Q: The target is a membrane-binding protein from Alphaproteobacteria.

Target sequence: MNRLTPILLTTLLCLTSSIALGETVSTSDLEKRSGIIYKKKSNIPFTGSVKGSSVDGYFFKKTYKNGQVAGPYESYHKNGQLWFRGSFKNGKYEGRWESYYSDGRLNHQYTGTYKNGEKISD

Starting nanobody: QVKLEESGGGSVQAGGSLRLSCAASGHIDPFVRYGWFRQVPGKEREGVARILTMPGDKWYADSVRDRFTISQDNAKNTVYLQMNSLKLEDTAIYYCTLNDLLDGGFSEPDMVWGQGTQVTVSS

Predicted structure:
């Protein structure tokens, strides 16, 4: 208990500091191997967030757990307006998703509640 | 699995026009994006046009901007590429593509590709 406390607190503090700071890497720090995301030169599937631009110039922040998409997602139009916001569970759209046009109007086609990758309500 | 089938390729003289079609079949996920790539033999494939937001924003390579128009008919699961004012350098195999709209940065390895359709522009 007492000897584990300093080490555990340090480890927990590093983990909470990373989570609290929203530790994020760039797309160039990552690679995909057989569908799983890794940091380059690592054999441990990536857990954390990535920020970057798509090949189309849209900005995004995407969250991975054990190399698979899981958790919060956000992306932005070139003018900085929110494009998509939602989350993934087990690689599938899950929960509330919102989408907007570049002028800030709600995009009703994508906006709604999702379960197992399918829209179940507006 | 999703399958993509291109059509509308062929031969045309420079300055002419062609319209490519791509029909998608199978299960299509709700957040997908369509695009067109082309490849000249011996060169790497290059992106030509993509629909970024449905319905909405489109992207074009600088070499085809103002000459090519991408469009989509959601009811038919079909995407089109209208190619006007064609040039000799537009000669290539044209591929329809589909990928996850939200994939951001890793999309090429996970794209669905059609078999390609030849476009040949002659003087």
């Amino acid at each position: 208990m007492n000897r584990l406390t300093p080490i555990l607190l340090t480890t927990l503090l590093c983990l909470t500091s990373s989570i609290a700071l929203g530790e994020t890497v760039s797309t160039s720090d990552l690679e995909k191997r057989s569908g799983i995301i890794y940091k380059k030169k690592s054999n441990i599937p990536f857990t954390g967030s990535v920020k970057g631009s798509s090949v189309d110039g849209y900005f995004f922040k995407k969250t991975y757990k054990n190399g698979q998409v899981a958790g919060p997602y956000e992306s932005y139009h070139k003018n900085g307006q929110l494009w998509f916001r939602g989350s993934f569970k087990n690689g599938k759209y899950e929960g509330r998703w919102e989408s907007y046009y570049s002028d800030g109007r709600l995009n009703h086609q994508y906006t709604g509640t999702y379960k197992n990758g399918e829209k179940i309500s507006d | 699995q999703v399958k993509l089938e291109e059509s509308g390729g062929g031969s045309v003289q420079a300055g002419g026009s062609l319209r490519l079609s791509c029909a998608a079949s199978g299960h299509i996920d709700p957040f997908v994006r369509y695009g067109w790539f082309r490849q000249v033999p011996g060169k790497e494939r290059e992106g030509v046009a993509r629909i970024l937001t449905m319905p909405g924003d489109k992207w074009y390579a600088d070499s085809v901007r103002d000459r090519f128009t991408i469009s989509q008919d959601n009811a038919k699961n079909t995407v089109y590429l209208q190619m006007n004012s064609l040039k000799l350098e537009d000669t290539a195999i044209y591929y329809c593509t589909l990928n996850d709209l939200l994939d951001g940065g890793f999309s090429e390895p996970d794209m669905v590709w059609g078999q390609g359709t030849q476009v040949t522009v002659s003087s």

A: Every structure and outcome here reflects a computed view of the interface, and none is a laboratory measurement.

Q: Numbering sequentially along each chain, what happens when the nanobody's phenylalanine 31 goes to methionine and phenylalanine 106 to isoleucine?

A: Predicted binding is stronger, and this variant becomes the template. The pose shifts. In CDR1, Met31 gives up the target's Tyr110 and Tyr114 but keeps Phe84, Tyr93 and Trp97, adding Tyr73, Phe88 and a backbone hydrogen bond to Tyr93. In CDR3, Ile106 retains the target's Thr27, Leu30 and Ile37 and also reaches Glu31 and Tyr64. Flexible methionine may fit among the rings more easily, though either mutation could be responsible.

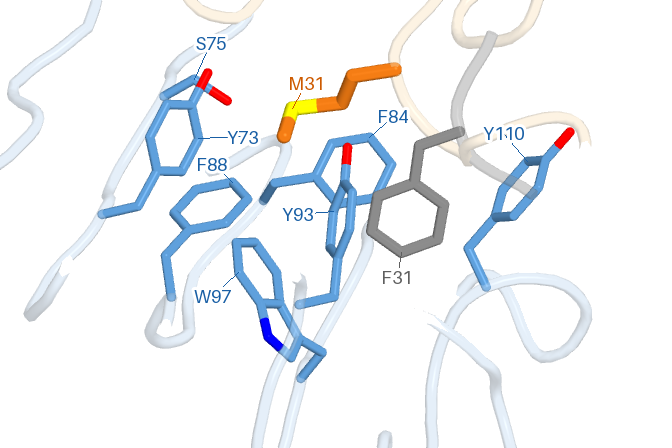
Phenylalanine 31 (gray) to methionine (orange), with target residues in blue, including Tyr73, Phe84, Phe88, Tyr93 and Trp97. Only one of the repeated predictions is pictured each time, with dashes for its possible hydrogen bonds; a bond that most other predictions lack is treated as absent in the text.

Q: What about glutamate 108 to histidine, in CDR3?

A: The predicted effect is strongly negative, with no reliable pose. Glu108 has no consistent contact with the target, so the contacts don't explain this.

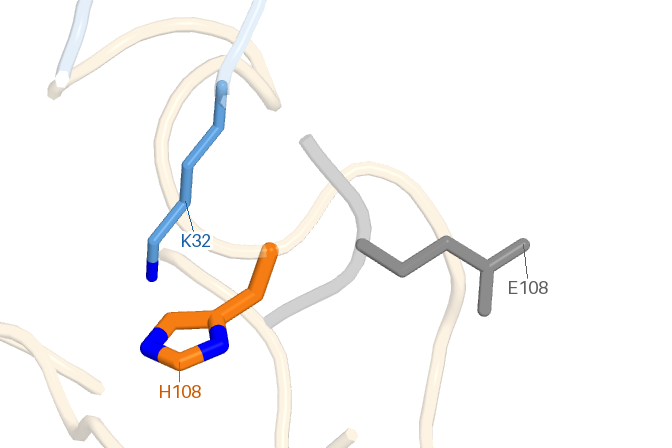
Glutamate 108 to histidine, shown with the target's Lys32.

Q: And proline 55 to glycine, in CDR2?

A: This is predicted to improve binding, and it joins the template. Pro55 rests against the target's His77 and Trp83, whereas glycine makes no lasting contact. Gains appear in CDR3: Leu102 meets the target's Tyr93, Asp103 meets Ile37, and Gly104 forms a backbone hydrogen bond to Lys62. A more flexible CDR2 may let the other loop settle.

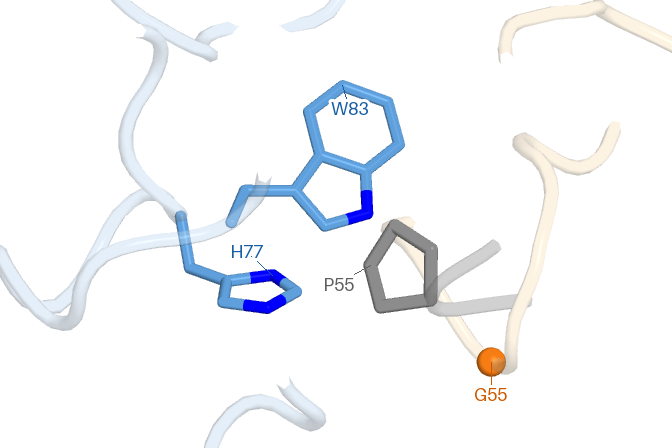
Proline 55 to glycine, beside the target's His77 and Trp83.

Q: How do leucine 102 to glycine and aspartate 103 to phenylalanine fare together?

A: They are predicted to be highly deleterious, leaving no dependable pose. In the template, Leu102 lies against the target's Phe88 and Tyr93, while Asp103 forms a salt bridge with Lys32 and a hydrogen bond to Tyr64. The pair removes both a hydrophobic anchor and a charged one, and either loss could matter.

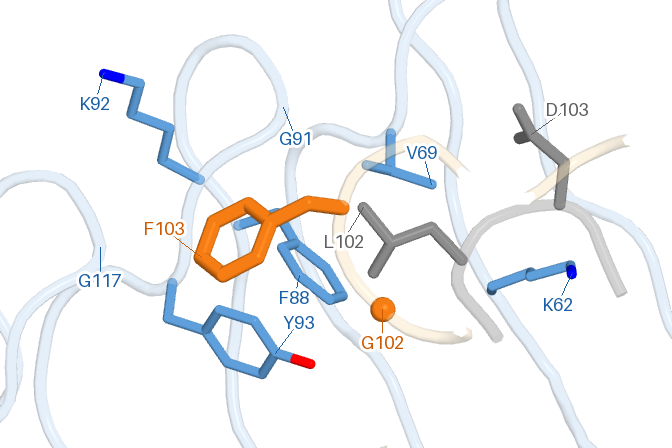
Leucine 102 to glycine and aspartate 103 to phenylalanine, laid onto the template's pose near the target's Lys62, Phe88 and Tyr93.

Q: What follows from aspartate 29 to glycine with proline 30 to leucine?

A: The variant is expected to be a weaker binder. Gly29 only grazes the target's Tyr93, which Asp29 packs against. Leu30 keeps Tyr93, Tyr110 and Tyr114 but loses Phe84. Both mutations could loosen CDR1 on this aromatic surface.

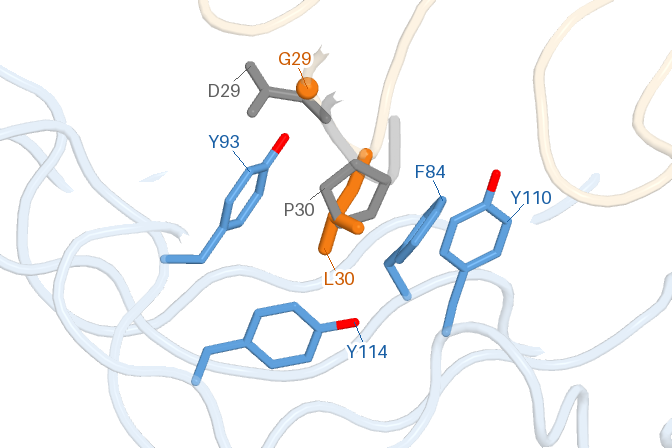
Aspartate 29 to glycine and proline 30 to leucine, with the target's Phe84, Tyr93, Tyr110 and Tyr114.

Q: And histidine 27 to tyrosine with isoleucine 106 to aspartate?

A: Predicted binding is much weaker. In CDR1, Tyr27 loses histidine's hydrogen bond to the target's Glu118. Asp106 leaves the patch around the target's Leu30 and Ile37 for Val55, close to the negatively charged Asp56. Lost packing and charge repulsion plausibly contribute.

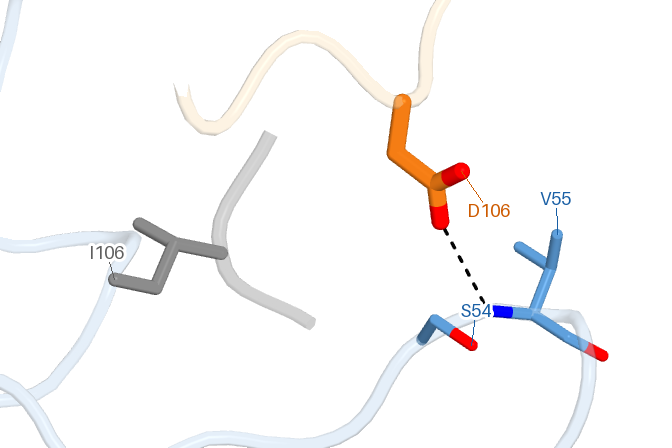
Isoleucine 106 to aspartate, with the old binder laid onto the new pose near the target's Ser54 and Val55.

Q: What does leucine 52 to tyrosine do in CDR2?

A: It is predicted to impair binding severely. Tyrosine keeps leucine's contacts with the target's Asp56, Tyr58 and Trp83, and even hydrogen-bonds to Asp56. However, CDR3 loses the contacts with the target's Tyr93, Ile37 and Lys62 that came with Gly55. The bulkier ring may disturb how the loops sit together.

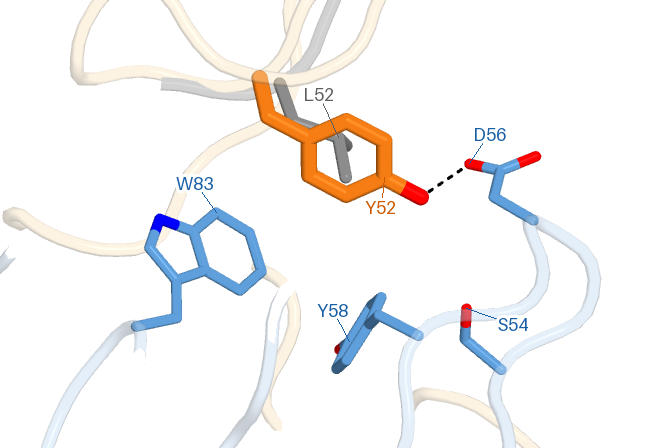
Leucine 52 to tyrosine, among the target's Asp56, Tyr58 and Trp83.

Q: How about methionine 54 to glycine with leucine 102 to valine?

A: The predicted effect is positive, and both mutations enter the template. Gly54 gives up methionine's packing against the target's Asn107 and Tyr110. Val102 preserves the backbone hydrogen bond to the target's Lys62 and the contacts with Phe88 and Tyr93, while adding Val69. A compact hydrophobic side chain may fit better here, but CDR2 flexibility could equally account for the gain.

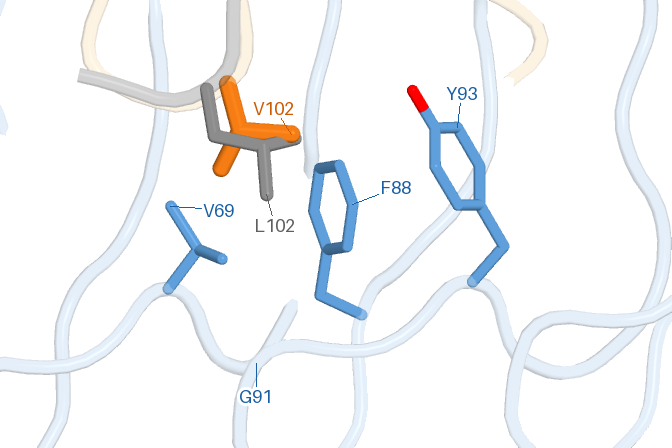
Leucine 102 to valine, with the target's Val69, Phe88 and Tyr93.

Q: What if proline 30 goes to leucine and leucine 52 to methionine?

A: That is predicted to be deleterious. Leu30 keeps proline's partners and adds the target's Trp97, and Met52 touches the same residues as leucine. Elsewhere, backbone hydrogen bonds are both lost and gained, so the contacts give no clear reason. Both variants carrying Leu30 fare worse, hinting that proline's rigidity helps, though neither isolates it.

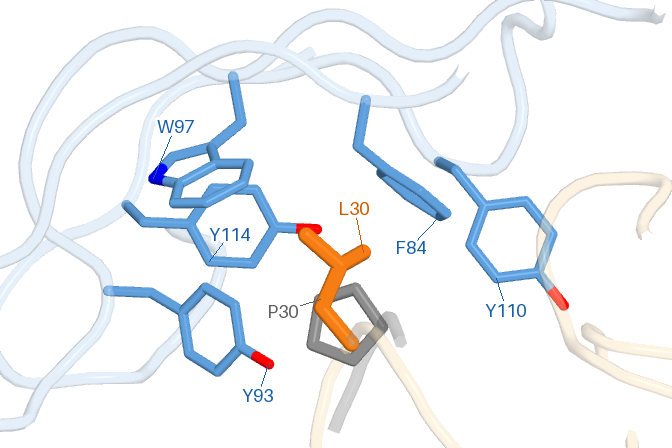
Proline 30 to leucine, against the target's Phe84, Tyr93, Trp97, Tyr110 and Tyr114.

Q: And glycine 105 to glutamate, in CDR3?

A: This is predicted to be neutral, so the template stays. Glutamate packs against the target's Thr27, Ser54 and Phe60, which glycine only brushes. It also brings negative charge near the target's Asp56, which may cancel the benefit.

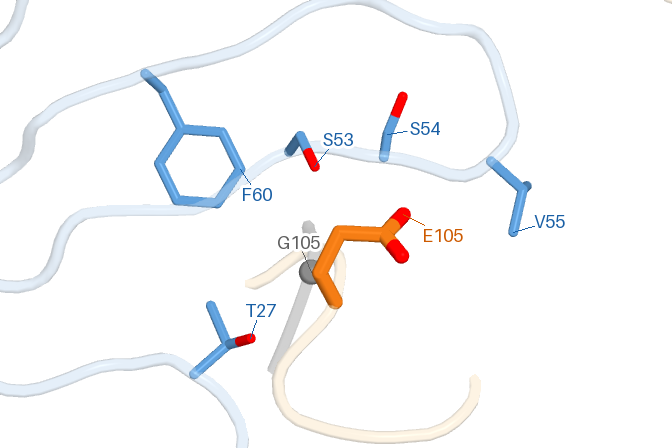
Glycine 105 to glutamate, near the target's Thr27, Ser54 and Phe60.

Q: What about glycine 104 to serine with glycine 105 to aspartate?

A: Predicted binding is essentially unchanged, and neither is kept. Ser104 loses the backbone hydrogen bond to the target's Lys62, while Asp105 forms a salt bridge with that lysine and contacts Thr27 and Phe60. One interaction seems to replace another.

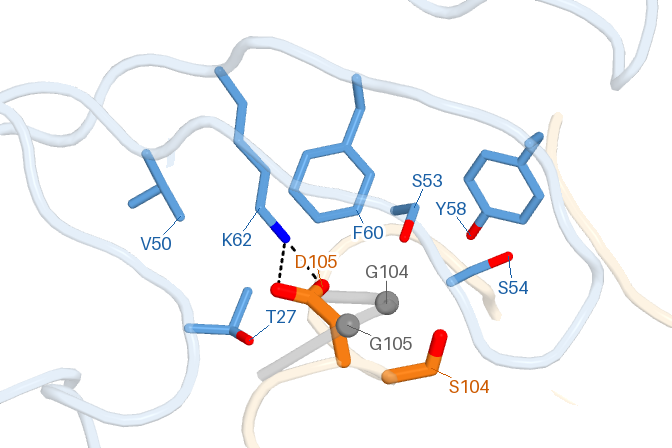
Glycine 104 to serine and glycine 105 to aspartate, with the target's Thr27, Tyr58, Phe60 and Lys62.

Q: What is the effect of arginine 50 to lysine, in CDR2?

A: The predicted effect is negligible, and arginine stays. Lysine loses the hydrogen bond to the backbone of the target's Val55 but keeps the salt bridge with Asp56, suggesting that charge is what counts.

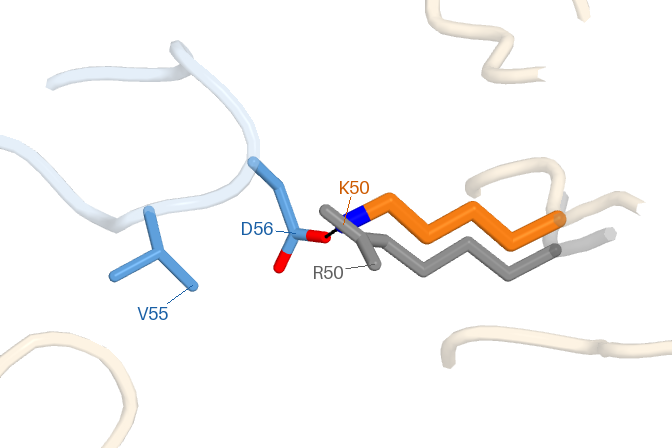
Arginine 50 to lysine, beside the target's Val55 and Asp56.

Q: And methionine 31 back to phenylalanine, with aspartate 103 to asparagine?

A: This variant is expected to be a far weaker binder. Phe31 moves toward the target's Tyr58 and Trp83, abandoning Phe88, Tyr93 and Trp97. Uncharged Asn103 loses the salt bridge to the target's Lys32 and the hydrogen bond to Tyr64. Both sites suffer, so the blame cannot be divided.

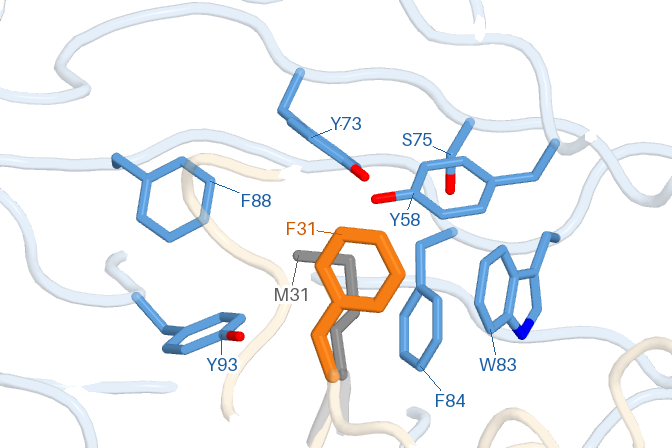
Methionine 31 to phenylalanine, with the target's Tyr58, Tyr73, Trp83, Phe84, Phe88 and Tyr93.

Q: How does threonine 53 to phenylalanine fare in CDR2?

A: It is predicted to impair binding. Thr53 makes a backbone hydrogen bond to the target's Trp83 and nestles against Phe84 and Tyr110. Phenylalanine loses that bond and only skims Trp83 and Tyr110, probably because the ring is too large for the space.

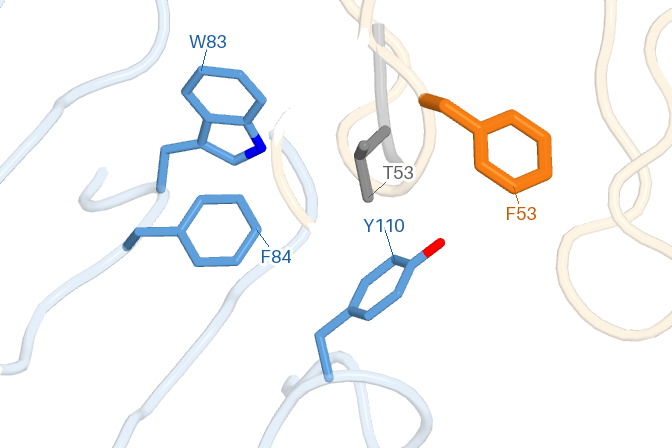
Threonine 53 to phenylalanine, near the target's Trp83, Phe84 and Tyr110.

Q: What about methionine 31 to valine with serine 107 to tyrosine?

A: The predicted effect is sharply negative. The pose shifts, and Val31 sits by the target's Tyr58, Trp83 and Phe84, away from Phe88, Tyr93 and Trp97. In CDR3, Tyr107 loses serine's contact with the target's Lys32. Valine may lack methionine's reach, although the tyrosine could also drive the shift.

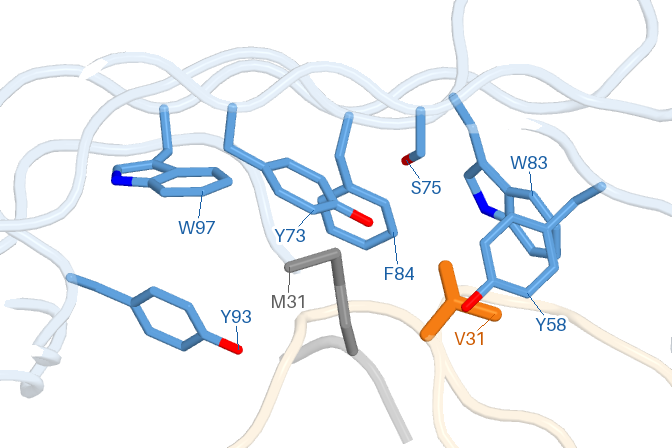
Methionine 31 to valine, with the target's Tyr58, Trp83, Phe84, Tyr93 and Trp97.

Q: And arginine 50 to leucine with glycine 105 to proline?

A: Predicted binding is far weaker. Leu50 cannot form the salt bridge with the target's Asp56, and Pro105 scarcely reaches Thr27. Lysine's tolerance at position 50 points to the missing charge, but proline may also distort CDR3.

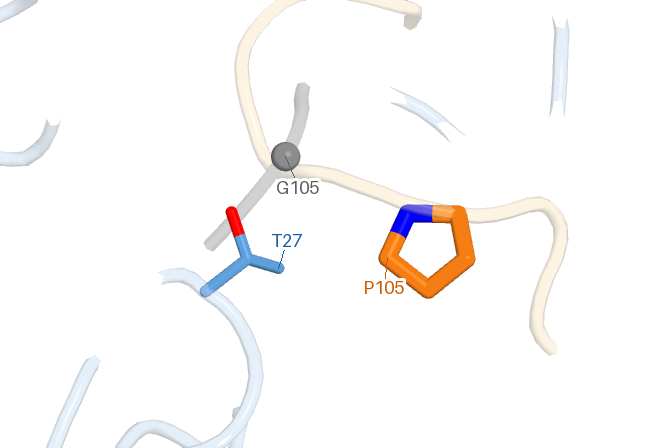
Glycine 105 to proline, with the old binder laid onto the new pose beside the target's Thr27.

Q: What happens with threonine 53 to valine?

A: The mutation is predicted to be neutral and is not kept. Valine loses contact with the target's Phe84 but retains Tyr110 and the backbone hydrogen bond to Trp83. Given the phenylalanine result, size appears to matter more than the hydroxyl.

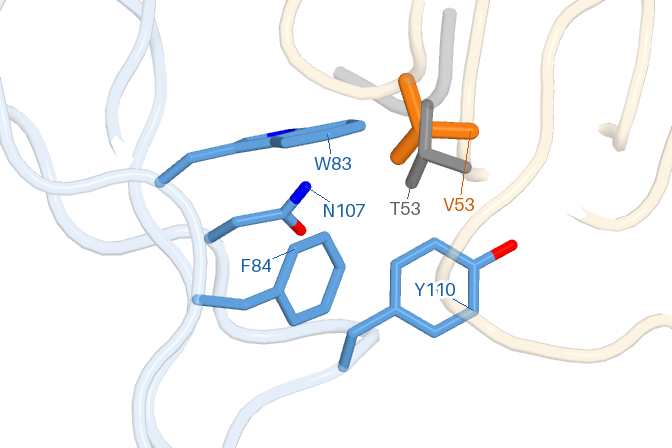
Threonine 53 to valine, with the target's Trp83, Phe84 and Tyr110.

Q: And leucine 52 to threonine with aspartate 57 to alanine, both in CDR2?

A: Predicted binding is about the same, so the template stands. Thr52 keeps the target's Asp56 and Trp83 but loses Tyr58. Ala57 trades contacts with the target's His77 and Lys78 for one with Asp56. New contacts elsewhere, including Met31 with the target's Trp83, may compensate.

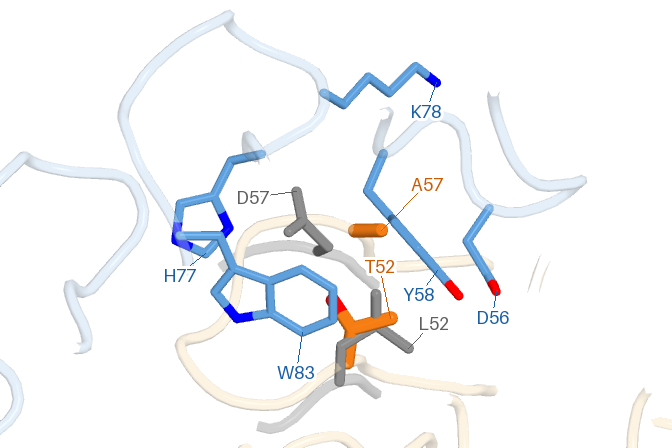
Leucine 52 to threonine and aspartate 57 to alanine, with the target's Asp56, Tyr58, His77, Lys78 and Trp83.

Q: Which design is best overall?

A: The template carrying Met31, Gly54, Gly55, Val102 and Ile106. Its modelled interface is confident, and it is expected to be a much stronger binder than the starting nanobody.

Final sequence: QVKLEESGGGSVQAGGSLRLSCAASGHIDPMVRYGWFRQVPGKEREGVARILTGGGDKWYADSVRDRFTISQDNAKNTVYLQMNSLKLEDTAIYYCTLNDLVDGGISEPDMVWGQGTQVTVSS

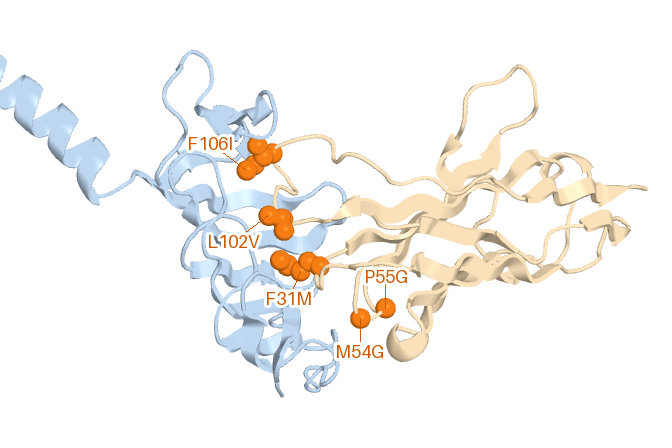
The final complex, with the target in pale blue, the binder in pale orange and side chains that differ from the start as orange spheres.

Q: What does this target want from a binder?

A: The predictions favor modest hydrophobic side chains against its aromatic surface: proline at 30 and methionine at 31 around the target's Phe84 and Tyr93, valine at 102 by Val69 and Phe88, and isoleucine at 106 by Leu30. They also favor complementary charges, with arginine or lysine at 50 facing the target's Asp56 and aspartate at 103 facing Lys32. Much of this evidence comes from paired mutations.

In CDR2, the predictions favor leucine or threonine at 52, threonine or valine at 53, and glycine at 55 and perhaps 54. They argue against aromatic rings at 52 and 53, histidine at 108 and, less certainly, negative charge at 106 or removing the charges at 50 and 103. Added contacts alone do not reliably improve predicted binding, especially when CDR1 or CDR3 loses its hold.